Designing a minibinder against ATP synthase subunit epsilon

The starting design is a 77-residue minibinder that lays an extended loop and two helices against its target, the epsilon subunit of F0F1 ATP synthase from an unclassified Spiroplasma. All structures and outcomes here come from computation, not measurement.

Target sequence: MDSLEMRIVTPNGVFCDKLKIEQVTLPSTNGQITLLKNHMSLIGGLQLSYMKVKESKSKDFRYIHVHRGIFELDKNSLTIVTQNAYDVDSQGYKPNQK

Starting binder: ERARELALLFESSEEARRFLDDLEREFDRRYGRAAAGSGGSSARRSARVFNRVIRRAREKLPKIMERERREERRRRR

The predicted pose of the binder on its target:
């Protein structure tokens, strides 16, 4: 109902869609920012780093590497457009680079 | 719709415009192929999302720039 949803797209397709989250910390070009539900509308630049995501039904954080891009938050809908996205560990490394 | 303020997380609206211009050029090659329908439906949907987000950002910039100019003039007075 009144939850924050996240969508991440790349040129190869949609990485995730309507992912219900409680919060996300983004690597914006102007510093890190944490977004929660009912945050004001926002557009920012995304720099190459990783995001820290708290999914609604998880007790653990999920970390997602992103490349340069743009994000838009409007009415609890967060859209991230980036060149690439993939899951990483809390240190920003792929869990198994093999 | 009412008290909704769009914030730009850039040092200025002019920096934001340059960033959007650079990003769109950088992304056109890859998202352009997806928009042309050469990829699967997921790739075409991602291209539509890209175009919509860029369009919305560009539509909001002029109003934010004018607000910044008004605020800057007030501080100088």
């Amino acid at each position: 109902m009144d939850s924050l949803e996240m969508r991440i797209v790349t040129p190869n397709g949609v990485f995730c869609d309507k992912l219900k989250i409680e919060q996300v910390t983004l690597p914006s070009t102007n510093g890190q920012i944490t977004l929660l539900k009912n945050h004001m509308s926002l557009i920012g630049g995304l720099q190459l780093s990783y995001m820290k995501v708290k999914e609604s039904k998880s007790k653990d954080f999920r970390y997602i590497h992103v490349h340069r891009g743009i994000f838009e938050l409007d009415k609890n809908s967060l859209t991230i457009v980036t060149q690439n996205a993939y899951d990483v560990d809390s240190q920003g490394y792929k869990p198994n680079q093999k | 719709e009412r008290a909704r303020e769009l914030a730009l997380l850039f040092e200025s609206s002019e920096e934001a415009r340059r960033f959007l211009d650079d990003l769109e050029r950088e992304f056109d090659r890859r998202y352009g192929r997806a928009a042309a329908g050469s990829g699967g439906s997921s790739a075409r949907r991602s291209a539509r999302v890209f175009n919509r987000v860029i369009r919305r950002a560009r539509e909001k910039l002029p109003k934010i720039m004018e607000r910044e100019r008004r605020e800057e003039r007030r501080r100088r007075r």

The binder's loop, from Leu6 to Phe10, runs along target residues Ser41 to Gly45, held by backbone hydrogen bonds. Its first helix sets Phe19, Leu23, Phe27 and Tyr31 against a surface stretching from target Gly45 past Gly69 to Pro11. Its second helix covers target Val9, Ile70 and Val81. Each design below is compared with the parent, the best design up to that point.

1. What does valine in place of Ala43, in the second helix, do? The substitution is computed to be favorable, and Val43 is carried forward. Both side chains only graze target Pro11, Asn12 and Gly13. Elsewhere, binder Phe27 gains contact with target Pro11, while binder Tyr31 loses its contacts with target Val81 and Thr82. These shifts offer no clear explanation for the gain.

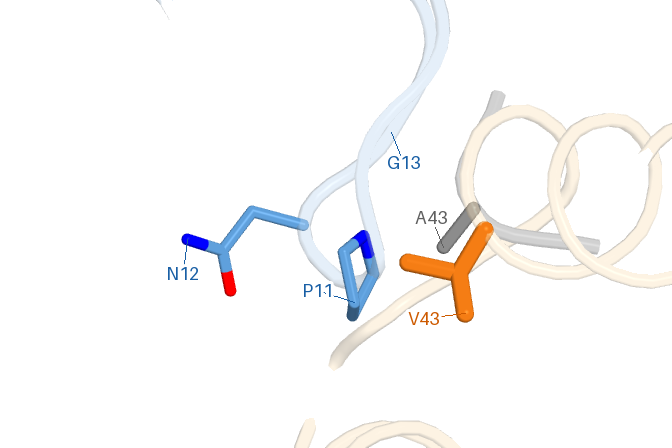
Valine in place of Ala43 near target Pro11, Asn12 and Gly13, with the old side chain gray, the new one orange and target residues blue. Dashes in these pictures mark polar contacts in a single prediction; the text goes by what most predictions agree on, which may be fewer bonds.

2. How does isoleucine in place of Arg30, in the first helix, fare? It is computed to be about neutral, so the parent stays. Arginine rests on target Pro11 and hydrogen-bonds to target Gln83. Isoleucine cannot make those bonds but lies against both residues, so nonpolar contact may make up for them.

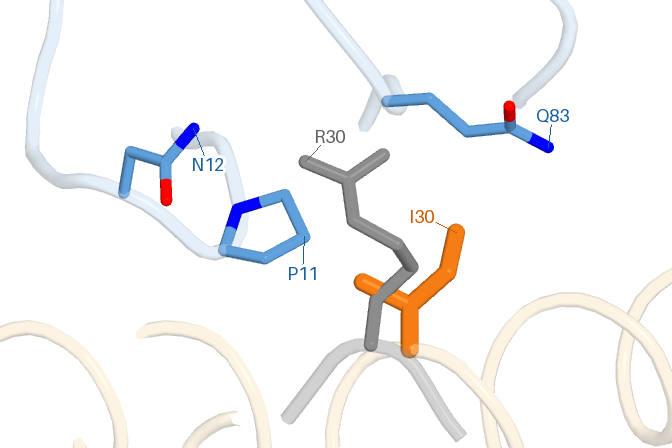
Isoleucine in place of Arg30, with target Pro11, Asn12 and Gln83.

3. What comes of phenylalanine in place of both Arg4 and Val49, with leucine in place of Phe50? The combination is computed to be strongly unfavorable, and the design has no reliable placement on the target. In the parent, Arg4 only brushes target Met40, whereas Val49 sits on target Arg7 and Val9, and Phe50 on target Val81. Reshaping two neighboring helix residues may spoil that fit, but no single substitution can be blamed.

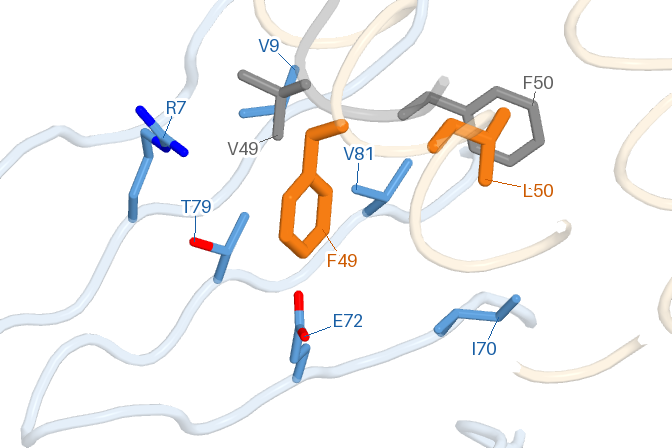
Phenylalanine in place of Val49 and leucine in place of Phe50, with target Arg7, Val9, Ile70 and Val81.

4. What about alanine in place of Tyr31, with leucine in place of both Phe50 and Arg56? This design is computed to be highly unfavorable. Tyr31 covers target Thr10 and Pro11, while alanine scarcely reaches the proline. Leu50 still meets target Val81. Leu56 stays against target Glu72 but cannot form the arginine's salt bridges to it and to target Asp74. Lost ring contact and lost charge pairing may both contribute.

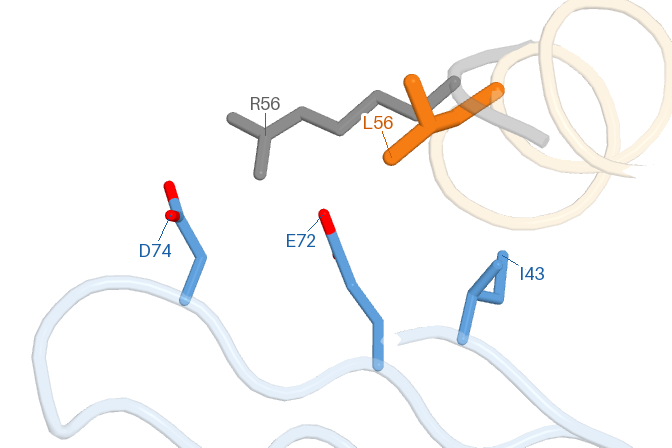
Leucine in place of Arg56, with target Ile43, Glu72 and Asp74.

5. How does the binder respond to threonine in place of Phe19, glycine in place of Val43 and histidine in place of Ser46? Together they are computed to be very unfavorable, leaving no dependable binding arrangement. The parent's Phe19 lies on target Gly45 and Arg68, Val43 skims target Pro11 to Gly13, and Ser46 hydrogen-bonds to the backbone of target Thr10. Removing a ring, loosening a helix with glycine and crowding the serine's site are all plausible causes.

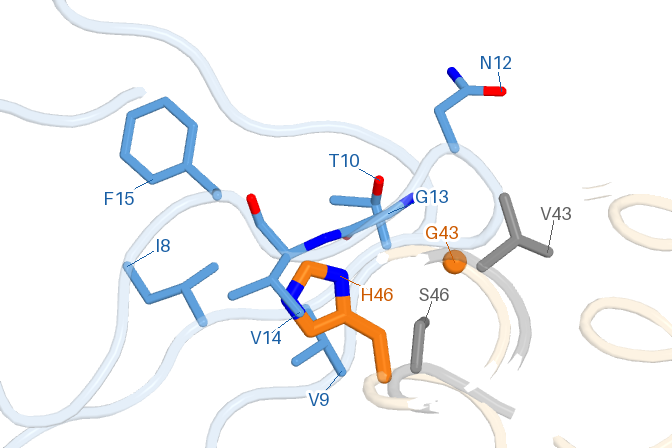
Histidine in place of Ser46 and glycine in place of Val43, laid onto the parent's pose beside target Val9, Thr10, Asn12 and Gly13.

6. Does glycine in place of Ala34, in the first helix, matter? The computed outcome is essentially unchanged, and the parent is kept. Alanine only just reaches target Pro11, and glycine makes no lasting contact, so the methyl group seems to add little.

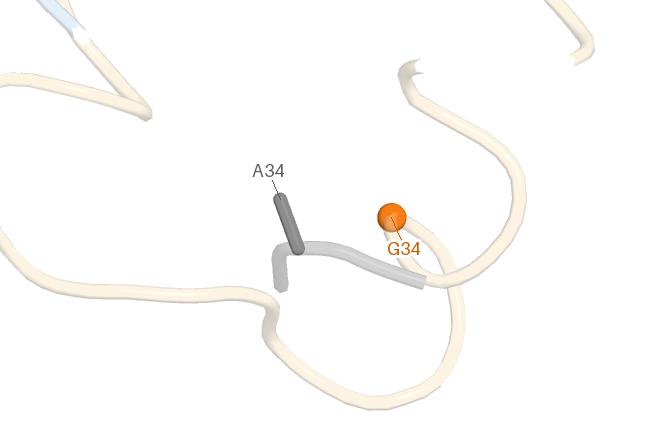
Glycine in place of Ala34, with the parent laid onto the new pose and no target residue close enough to draw.

7. What happens with asparagine in place of Phe19? The substitution is computed to be unfavorable. The phenyl ring lies against target Gly45 and Arg68, whereas asparagine makes only glancing contact with target Arg68 and Gly69. Glycine leaves the target's backbone exposed, and a flat ring probably covers it better than a short polar group can.

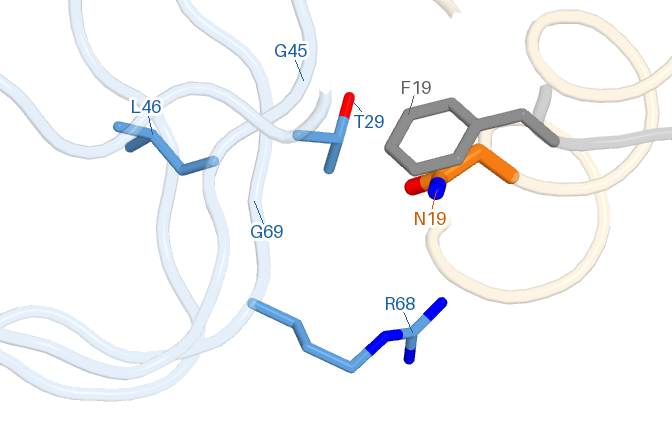
Asparagine in place of Phe19, with target Gly45, Arg68 and Gly69.

8. And glutamine in place of Phe27, further along that helix? This is computed to be unfavorable. Phenylalanine spans target Pro11, Gly69, Val81, Thr82 and Gln83, and glutamine keeps only the proline. Binder Arg56 also loses its salt bridge to target Asp74. A polar amide appears poorly suited to this largely nonpolar patch.

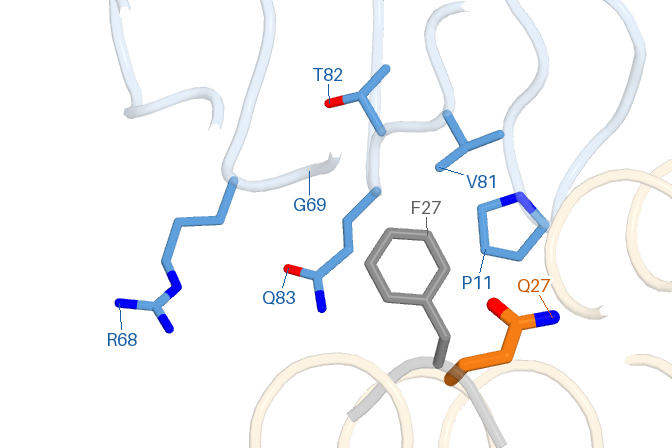
Glutamine in place of Phe27, with target Pro11, Gly69, Val81, Thr82 and Gln83.

9. What is the effect of serine in place of Glu1, at the binder's amino terminus? It is computed to be favorable, and Ser1 joins Val43 in the parent. Neither glutamate nor serine holds a stable contact with the target, so the contacts do not explain the improvement.

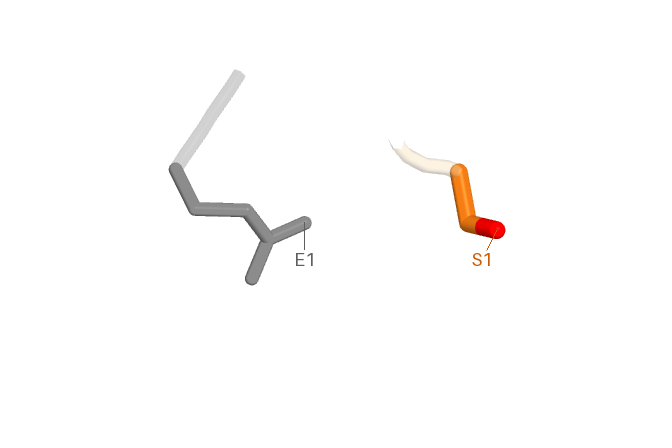
Serine in place of Glu1, with the parent laid onto the new pose and no target residue near enough to show.

10. How does methionine in place of Phe27 compare? It is computed to make little difference, so the parent stands. Methionine retains target Pro11, Thr82 and Gln83 but gives up Gly69 and Val81. Binder Glu26 gains a hydrogen bond to target Gln83 as binder Arg30 loses one. Set beside the glutamine result, this suggests that nonpolar bulk matters more here than an aromatic ring.

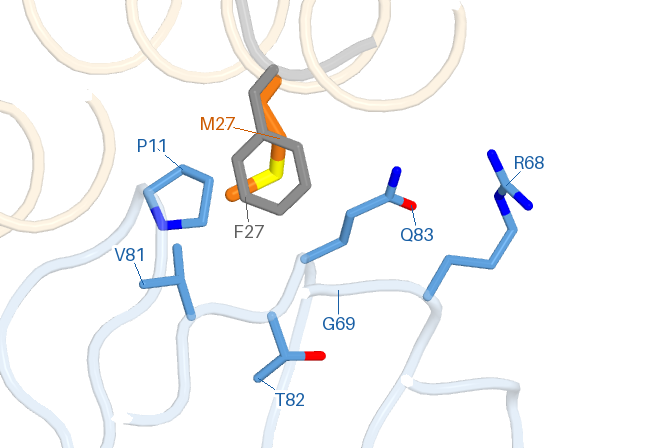
Methionine in place of Phe27, with target Pro11, Gly69, Val81, Thr82 and Gln83.

11. What follows from leucine in place of Phe10, in the loop? The computed effect is unfavorable. Phenylalanine lies across target Gly44 and Gly45, while leucine only grazes target Thr29 and Gly45. The salt bridge from binder Glu26 to target Arg68 also disappears. Both side chains are hydrophobic, so shape is the likely issue, with a ring fitting flat over glycines better than a branched chain.

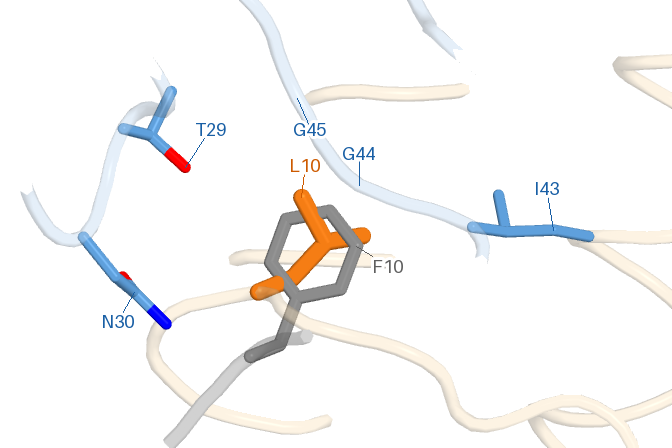
Leucine in place of Phe10, with target Thr29, Gly44 and Gly45.

12. Now what of glutamate in place of Leu8, isoleucine in place of Phe10 and tryptophan in place of Phe50? The set is computed to be strongly unfavorable, and the binder shifts position. Glu8 loses the leucine's contact with target Ile43, and Ile10 leaves target Gly44 and Gly45. Trp50 keeps target Val81 but not Ile70. Binder Ala7 also loses its backbone bond to target Ser41, suggesting that the loop is peeling away, though the cause cannot be pinned on one substitution.

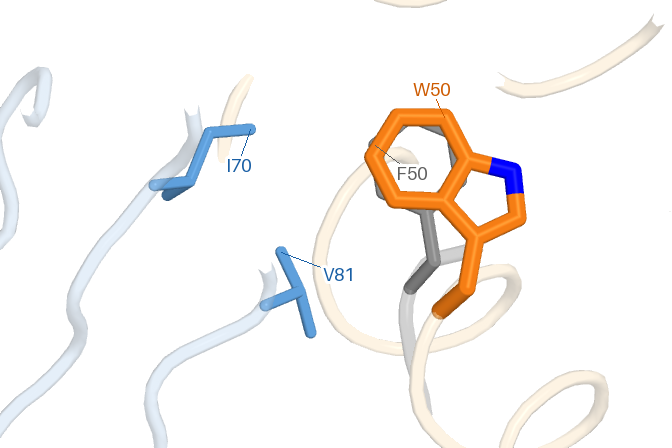
Tryptophan in place of Phe50, with target Ile70 and Val81.

13. What results from asparagine in place of Glu5, alanine in place of Glu11 and methionine in place of Phe27? This design is computed to be favorable, and all three substitutions pass into the parent. Before and after, binder positions 5 and 11 only brush target Ser41 and Asn30, respectively. Met27 holds target Pro11 and Gln83, a smaller patch than the ring covers. Binder Glu26 gains a hydrogen bond to target Gln83, and binder Val53 reaches target Ile43. Methionine alone is about neutral, so removing the glutamates may help, but that change is not tested by itself.

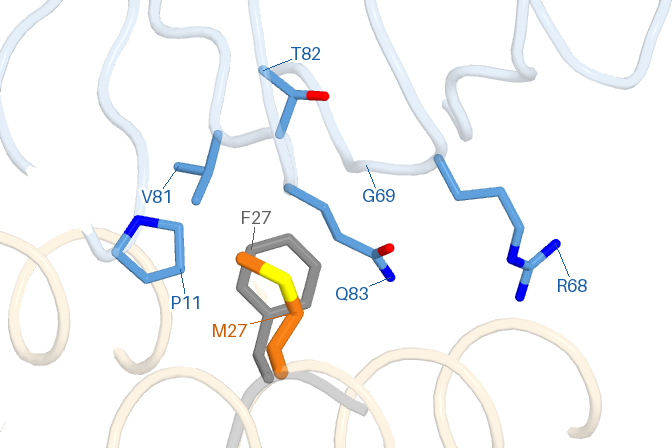
Methionine in place of Phe27 in the three-substitution design, with target Pro11, Val81 and Gln83.

14. Where do threonine in place of Asn5, phenylalanine in place of Leu9 and valine in place of Tyr31 lead? They are computed to be very unfavorable. Thr5 remains marginal to the interface. Leu9 touches target Ile33, and Phe9 extends to target Ser28, Asn30, Leu42, Gly44 and Phe71 as well. Yet the loop loses backbone bonds to target Ile43 and Ser41, and Val31 drops the tyrosine's contact with target Pro11. The larger ring may pry the loop out of position, although the tyrosine's loss could matter too.

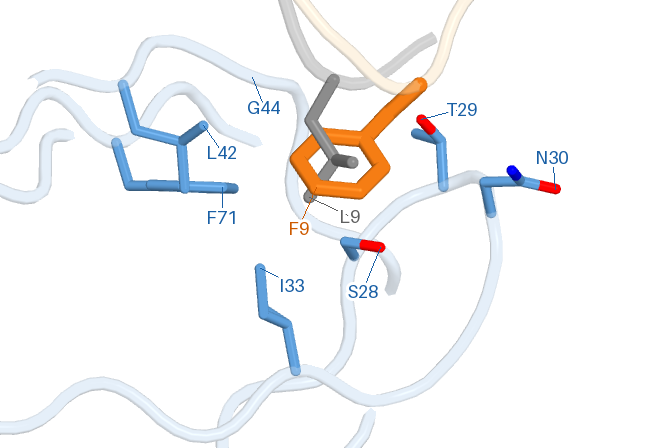
Phenylalanine in place of Leu9, with target Ser28, Asn30, Ile33, Leu42, Gly44 and Phe71.

15. What does alanine in place of Ser46, in the second helix, bring? The substitution is computed to be unfavorable. Alanine nestles against target Val9 and Gly13 but lacks the hydroxyl that bonds to the backbone of target Thr10. Binder Phe50 and Val53 also lose contact with target Ile70 and Ile43, respectively. The hydrogen bond probably helps seat the helix.

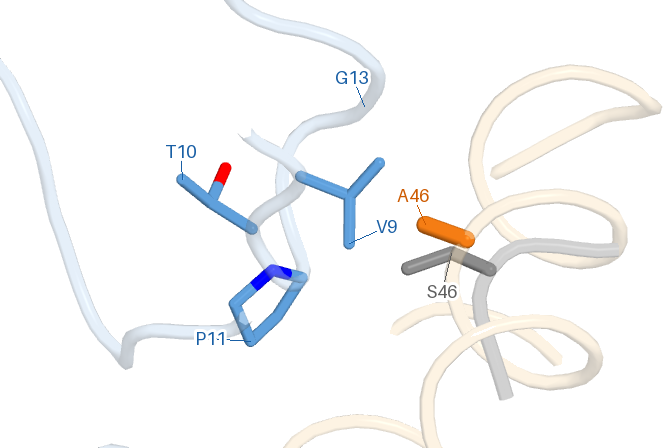
Alanine in place of Ser46, with target Val9, Thr10 and Gly13.

16. How is lysine in place of Ala7, in the loop, received? It is computed to be roughly neutral, and Ala7 stays. Both residues hydrogen-bond to target Ser41 and Ile43 from backbone to backbone, which likely explains why the side chain matters so little.

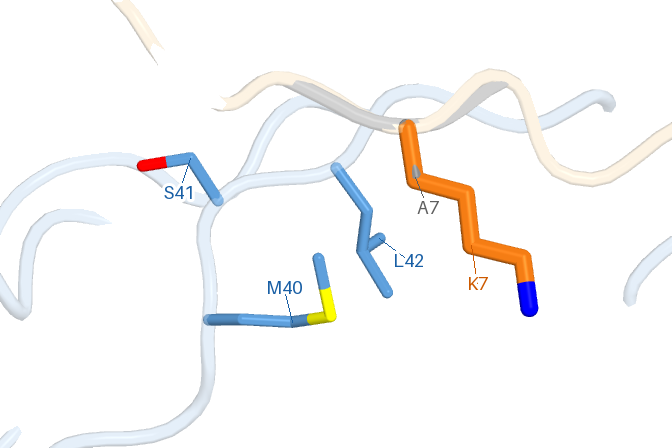
Lysine in place of Ala7, with target Met40, Ser41 and Leu42.

17. What happens with valine in place of both Arg4 and Leu8, and tryptophan in place of Phe19? The combination is computed to be unfavorable. Binder position 4 has no lasting contact either way, and the shorter Val8 hardly reaches target Ile43, on which leucine rests. Trp19 keeps the phenylalanine's contacts with target Thr29, Gly45 and Arg68 and adds a hydrogen bond to the backbone of target Gly69. However, binder Phe50 and Val53 lose target Ile70 and Ile43. Thinner packing may outweigh the new bond, but tryptophan's own effect is unknown.

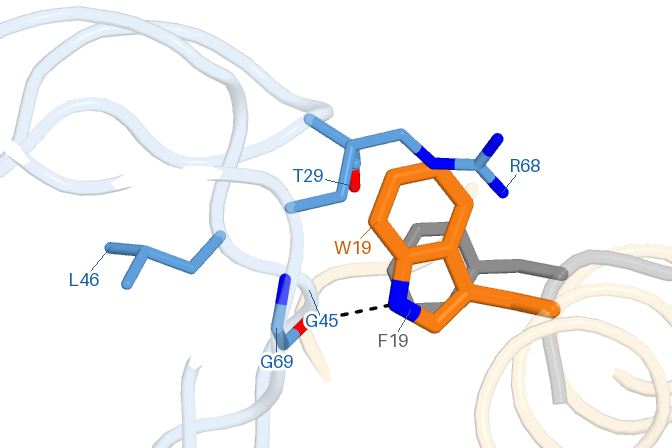
Tryptophan in place of Phe19, with target Thr29, Gly45, Arg68 and Gly69.

The best design overall is design 13, which differs from the start by Ser1, Asn5, Ala11, Met27 and Val43. It is computed to be far more favorable than the starting binder, with a confidently predicted interface.

Final binder: SRARNLALLFASSEEARRFLDDLEREMDRRYGRAAAGSGGSSVRRSARVFNRVIRRAREKLPKIMERERREERRRRR

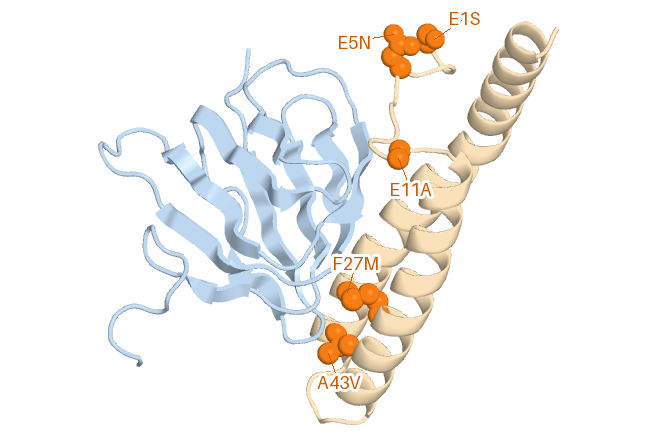
The final complex, with the target pale blue, the binder pale orange and the side chains that differ from the start as orange spheres.

Against this target, the predictions favor a loop that pairs its backbone with target Ser41 and Ile43, with binder Leu6, Leu8 and Leu9 packed alongside. They favor flat rings at binder positions 10 and 19 over target Gly44 and Gly45, a sizable nonpolar side chain at position 27 beside target Pro11, and serine at position 46 to bond with the backbone of target Thr10. Binder Tyr31 on target Pro11, Phe50 on target Ile70 and Val81, and Arg56 paired with target Glu72 also look worth keeping, though they are only changed in combinations. Binder positions 7, 30 and 34 tolerate the substitutions tried, and the gains involve peripheral positions 1, 5, 11 and 43, for uncertain reasons. The predictions disfavor small or mid-sized polar groups at binder positions 19 and 27, a branched chain at 10, loss of the hydroxyl at 46, and combinations that add contacts while disrupting the loop's backbone pairing.